Biochemist: The target is a CdiI immunity protein domain-containing protein from Streptomycetaceae.

Target sequence: MDFDELERNLPAAVTLQEAYRAAFYMVEQYISLEEEPDEGLILLLHYLDSDPARWEDWLLSVQRGLKDPETVDPHR

Starting minibinder sequence: NLPLYTIKIIVFEANGKIRVVVIAESQRAVNEEEIKRIEEAADEVGREIQSILRDLGYEVVAELSSLYNKKTKKLYVYVFIVAQ

The two are predicted to dock like this:
């Protein structure tokens, strides 16, 4: 797959809900790579799916990420 | 002589709310009847914790989630509890 082309074809911005679903699927992908996934990864996926506080925690996490763009860089 | 399952309880505070997670993990491969027994046990522990938190004056919400791994035949049951 040509990932430069994929990036060009994705929208420049997504909604907060779309970003949440993307984060869920990213965790799900890491779990699927292992025959016996780590217990903590399984718990994280279930937090994202079923924690009553998941949306509030997401909003706070997004706010934090917007304020600190240099701490975590996916392109390093 | 392993038990059918174990229960672990994690308690912490985040963003001004008390968080409790009840984790029931099967200790061996389980069948459908044993799955129901473990889910019921986790749910009962979760309801007991909710009752305690409500008696202390908290507003409490909870949600149960489970995963059955078809390859290993092991079960994980989670009860997520948030109190404020």

Structural biologist: Every structure and binding outcome here is predicted by computation rather than measured.

Biochemist: The first mutant carries Tyr76Glu, on strand 4 of the binder. How does it fare?

Structural biologist: It is expected to hurt, so the starting design remains our template. Tyr76 rests against the target's Glu39, and with glutamate there, the binder cannot be placed reliably on the target. Trading an aromatic ring for a negative charge beside another acid probably both removes packing and adds repulsion.

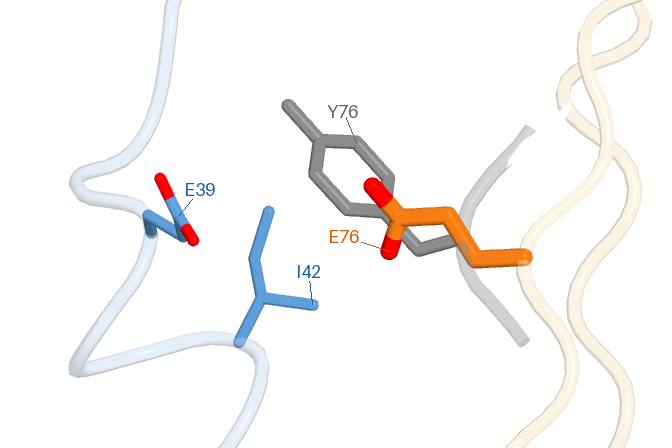
Tyr76Glu with target residues Glu39 and Ile42, showing the old side chain in gray, the new one in orange and the target's residues in blue. Only one of the repeated predictions is pictured each time, with dashes for its possible hydrogen bonds; only those that persist from model to model count as bonds in the text.

Biochemist: What about Glu63Ser, on the binder's strand 3?

Structural biologist: Predicted affinity hardly moves, and the template stays. Glu63 lies against the target's Ser50 and forms a salt bridge with its Arg54. Serine gives up that bridge, but keeps the Ser50 contact, hydrogen-bonds to that residue's backbone and touches target Pro52. The gains may offset the loss.

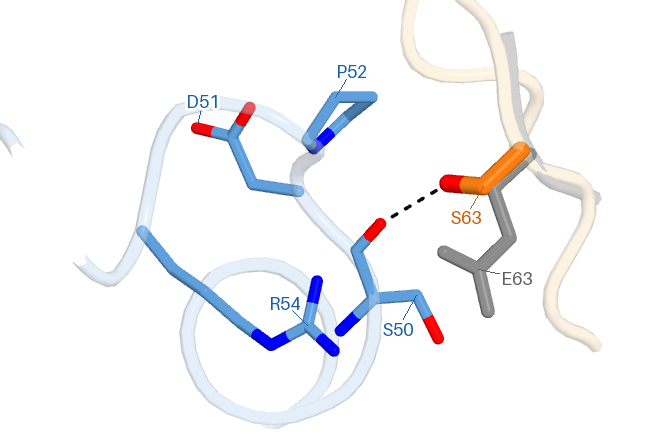
Glu63Ser with the target's Ser50, Asp51, Pro52 and Arg54.

Biochemist: And a larger ring on strand 1, with Phe12Trp?

Structural biologist: That is expected to make little difference, so it is not kept. Phe12 only grazes the target's Tyr47. Tryptophan makes fuller contact with that tyrosine, but the added packing brings no evident benefit.

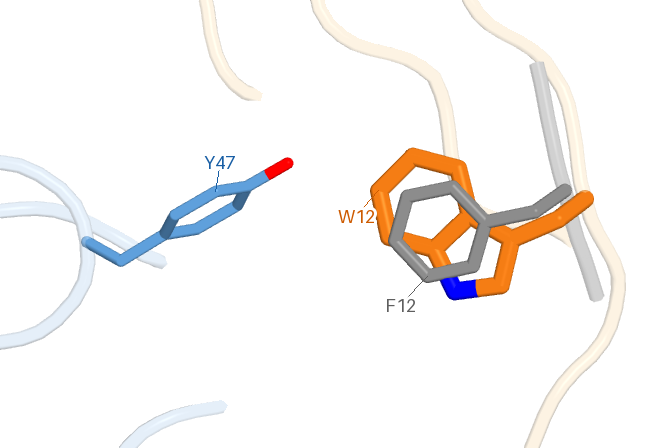
Phe12Trp beside the target's Tyr47.

Biochemist: What does Leu67His do on strand 3?

Structural biologist: It is expected to enhance affinity, and this mutant becomes the template. Leucine contacts Ile42 on a target helix. Histidine preserves that contact and also reaches the target's His46, about a turn along, both lying against it and hydrogen-bonding to it. Engaging this neighbor plausibly accounts for the gain.

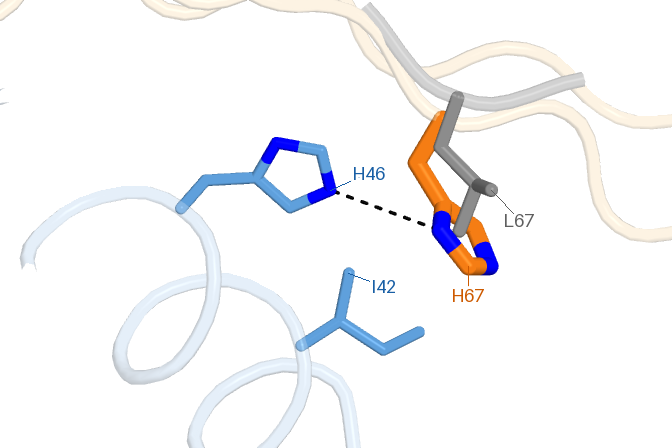
Leu67His with Ile42 and His46 of the target.

Biochemist: With His67 in place, how does the binder take Tyr76Gln?

Structural biologist: The edit is expected to reduce affinity, so tyrosine stays. In this template, Tyr76 both leans on the target's Glu39 and hydrogen-bonds to it, whereas glutamine merely brushes target Glu39 and Ile42. Glutamine is neutral, so charge alone cannot explain both results at this position. Losing the broad ring is the likelier common cause.

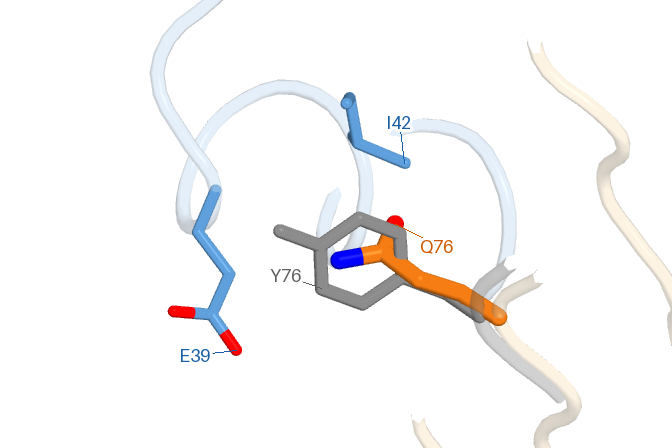
Tyr76Gln near the target's Glu39 and Ile42.

Biochemist: How about Ile23Leu, on strand 2?

Structural biologist: This one is expected to hurt, and the template keeps isoleucine. Ile23 makes glancing contact with the target's Leu43, while leucine has no consistent partner. Isoleucine's beta-branched shape generally suits a strand better, which may matter here, since so faint a contact explains little by itself.

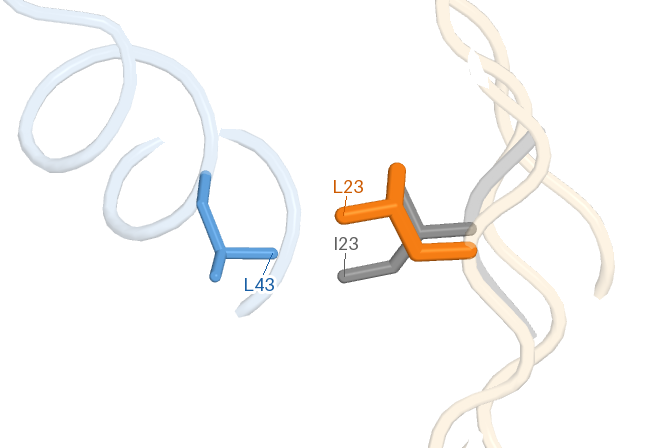
Ile23Leu with the target's Leu43.

Biochemist: On the same strand, what comes of Lys17His?

Structural biologist: Binding is predicted to stay much the same, so lysine remains. Its salt bridge with the target's Glu56 gives way to a hydrogen bond from histidine to the same residue. A full positive charge appears to be optional there.

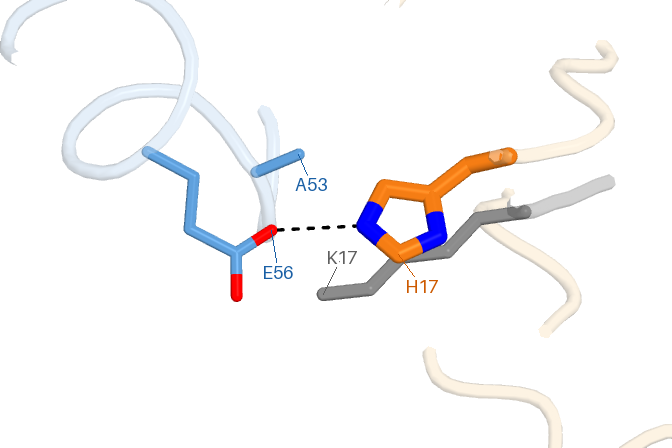
Lys17His alongside target residues Ala53 and Glu56.

Biochemist: What happens with Phe80Ser, on strand 4?

Structural biologist: It is expected to reduce affinity sharply and is set aside. Phe80 nestles among the target's Leu43, His46, Tyr47, Ser50 and Asp51. With serine, the prediction finds no trustworthy bound arrangement. A small polar group presumably cannot fill the space that the ring occupies in the middle of the interface.

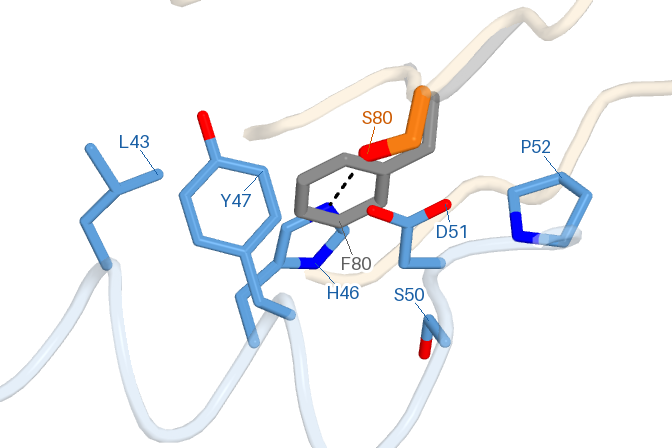
Phe80Ser among the target's Leu43, His46, Tyr47, Ser50, Asp51 and Pro52.

Biochemist: Suppose strand 1 takes an acid, with Phe12Asp?

Structural biologist: That is expected neither to help nor to hurt, and the template is unchanged. The light touch of Phe12 on target Tyr47 disappears, and aspartate finds no lasting contact of its own. Together with the tryptophan mutant, this suggests that reaching Tyr47 from here counts for little.

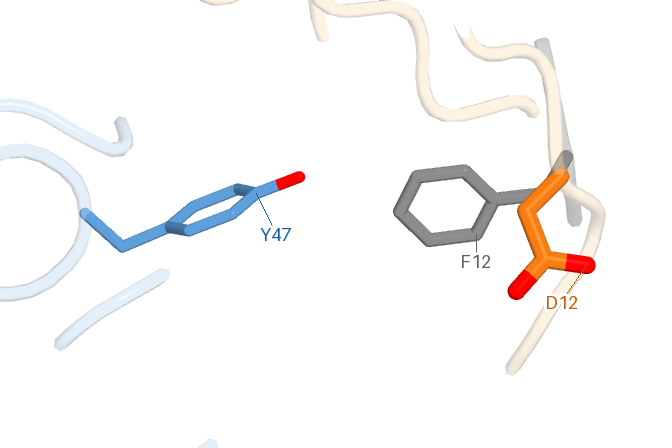
Phe12Asp with Tyr47 of the target.

Biochemist: Tyr78Phe removes a hydroxyl from strand 4. What is the result?

Structural biologist: It is expected to help, so Phe78 joins His67 in the template. Both rings sit against the target's Ile42, Leu43 and His46, so the contacts alone do not explain the difference. One possibility is that this largely nonpolar patch favors phenylalanine because burying a hydroxyl without a hydrogen-bond partner is costly.

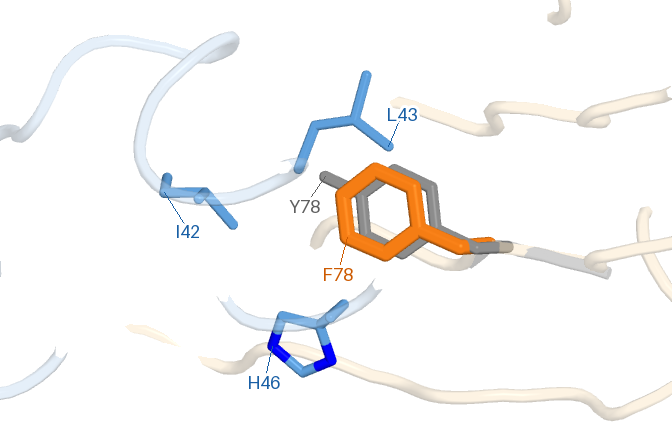
Tyr78Phe against the target's Ile42, Leu43 and His46.

Biochemist: And Phe80Arg, further along that strand?

Structural biologist: Arginine is expected to hurt badly, and Phe80 stays. On the target, arginine still meets His46 and Tyr47 and hydrogen-bonds to Ser50, but it loses the ring's contacts with Leu43 and Asp51.

The changes spread, too. The binder's Glu63 loses its salt bridge to target Arg54 and picks up Pro52, binder Ser65 loses its hydrogen bond to target Ser50, and binder Val21 shifts from the target's Tyr47 to its Leu43. As with serine, the site seems to miss a flat, nonpolar ring, and a long charged chain is no substitute.

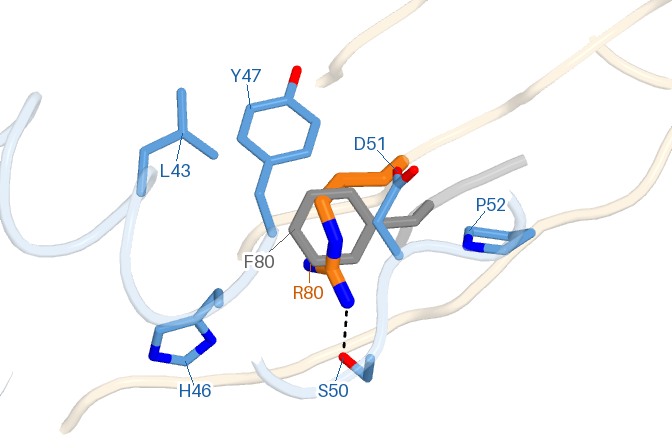
Phe80Arg with target residues Leu43, His46, Tyr47, Ser50, Asp51 and Pro52.

Biochemist: Back on strand 3, how does His67Tyr compare?

Structural biologist: The two are predicted to bind about equally well, so histidine is retained. Tyrosine covers the same target residues, Ile42 and His46, without the hydrogen bond. That suggests the advantage over leucine may come from a ring spanning both residues, with the hydrogen bond dispensable.

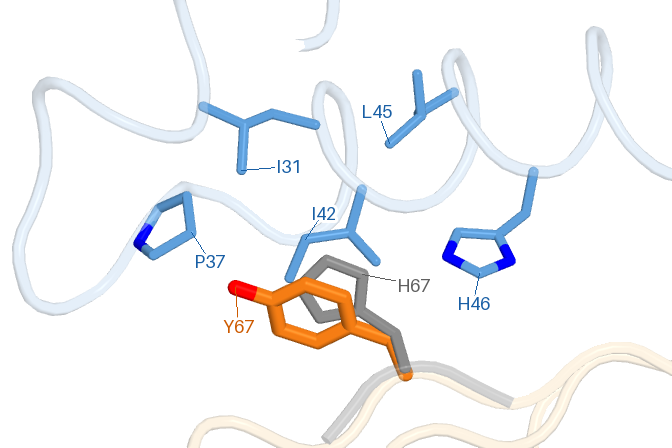
His67Tyr with the target's Ile31, Pro37, Ile42, Leu45 and His46.

Biochemist: What is the outlook for Phe78Ser, on strand 4?

Structural biologist: The edit is expected to reduce affinity greatly, so the template keeps Phe78. Its ring covers the target's Ile42, Leu43 and His46, while the serine mutant has no dependable docked position. Tyrosine and phenylalanine can both cover this patch, and serine is probably too small and polar to do so.

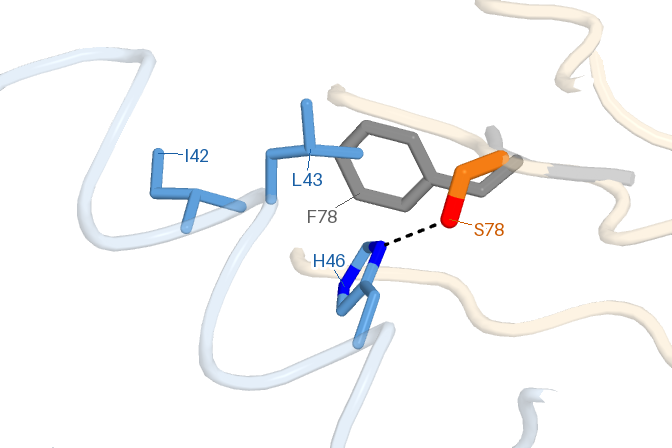
Phe78Ser beside Ile42, Leu43 and His46 of the target.

Biochemist: How does strand 2 respond to Lys17Tyr?

Structural biologist: No real change in affinity is expected, and Lys17 carries on. Tyrosine replaces the salt bridge to the target's Glu56 with a hydrogen bond, and lays its ring against that glutamate and target Ala53. Lysine, histidine and tyrosine all offer Glu56 a polar partner, which may be why they perform alike.

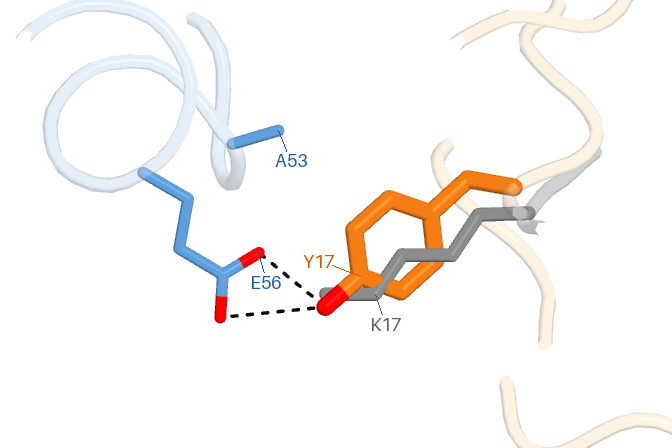
Lys17Tyr with the target's Ala53 and Glu56.

Biochemist: What about Val61Tyr, on strand 3?

Structural biologist: It is expected to be roughly neutral, so valine stays. Either side chain rests on Pro52, in a target loop. The larger ring finds no additional partner, so its extra surface seems to go unused.

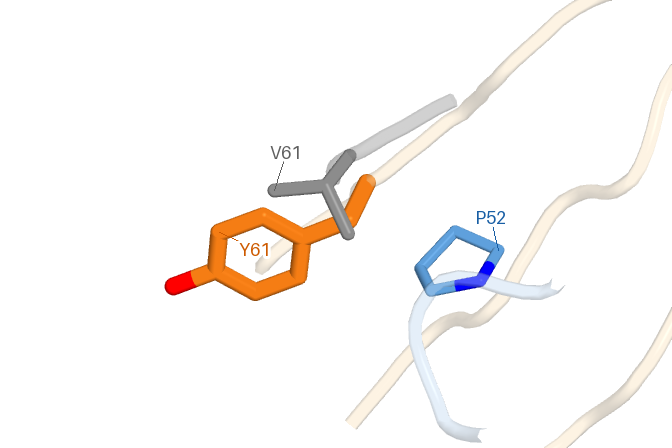
Val61Tyr next to the target's Pro52.

Biochemist: And Phe12Gly, which removes that strand 1 side chain altogether?

Structural biologist: Glycine is expected to enhance affinity, and this mutant becomes the template. The faint contact between Phe12 and target Tyr47 is gone, and glycine makes no persistent contact in its place. The contacts do not explain the gain. Simply shedding the ring is not a sufficient reason either, because aspartate also sheds it without benefit.

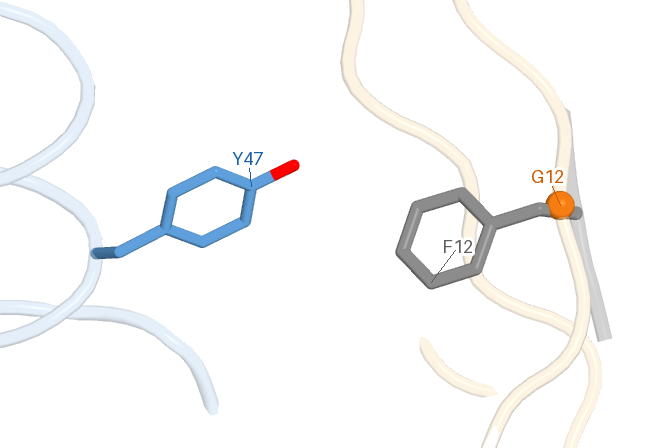
Phe12Gly with the target's Tyr47.

Biochemist: Which design comes out best overall?

Structural biologist: The one combining Leu67His, Tyr78Phe and Phe12Gly. Together, these edits are expected to enhance affinity greatly over the starting design, and the interface is predicted with confidence.

Its sequence is: NLPLYTIKIIVGEANGKIRVVVIAESQRAVNEEEIKRIEEAADEVGREIQSILRDLGYEVVAELSSHYNKKTKKLYVFVFIVAQ

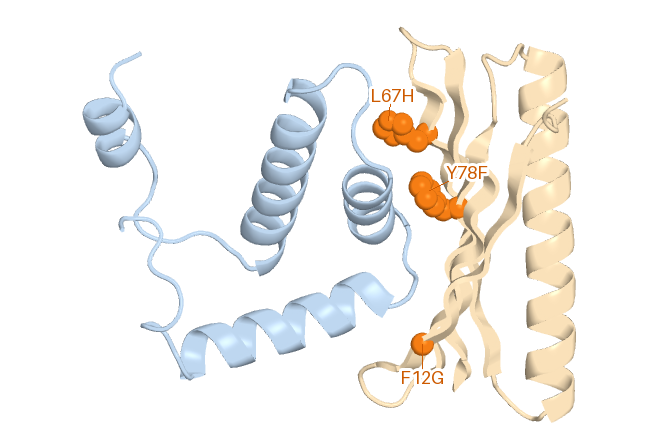
The whole final complex, with the target in pale blue, the binder in pale orange and the side chains that differ from the start as orange spheres.

Biochemist: So what does this target want from a binder?

Structural biologist: The predictions favor a sheet that lays aromatic rings across the target's helical surface at Ile42, Leu43, His46 and Tyr47. Binder positions 78 and 80 carry that core, and phenylalanine does best among the residues tried at each. Beside them, the binder benefits from tyrosine at 76, against target Glu39 and Ile42, and from histidine or tyrosine at 67, spanning target Ile42 and His46.

Around the core, the modelled binder meets an acidic surface with positive side chains. Its Lys8 pairs with target Glu39, its Lys74 with Glu36, its Lys17 with Glu56, and its Arg19 with Asp51 and Asp57. Binder Ser65 adds hydrogen bonds to the target's His46 and Ser50. Of these binder positions only 17 is varied, so the importance of the others is uncertain. Positions 17, 61 and 63 tolerate the alternatives tried, and position 12 favors glycine for no clear reason.

The predictions argue against serine at binder position 78 or 80, arginine at 80, glutamate or glutamine at 76, and leucine in place of isoleucine at 23. Above all, they favor keeping the aromatic rings of strand 4 against the target's helix.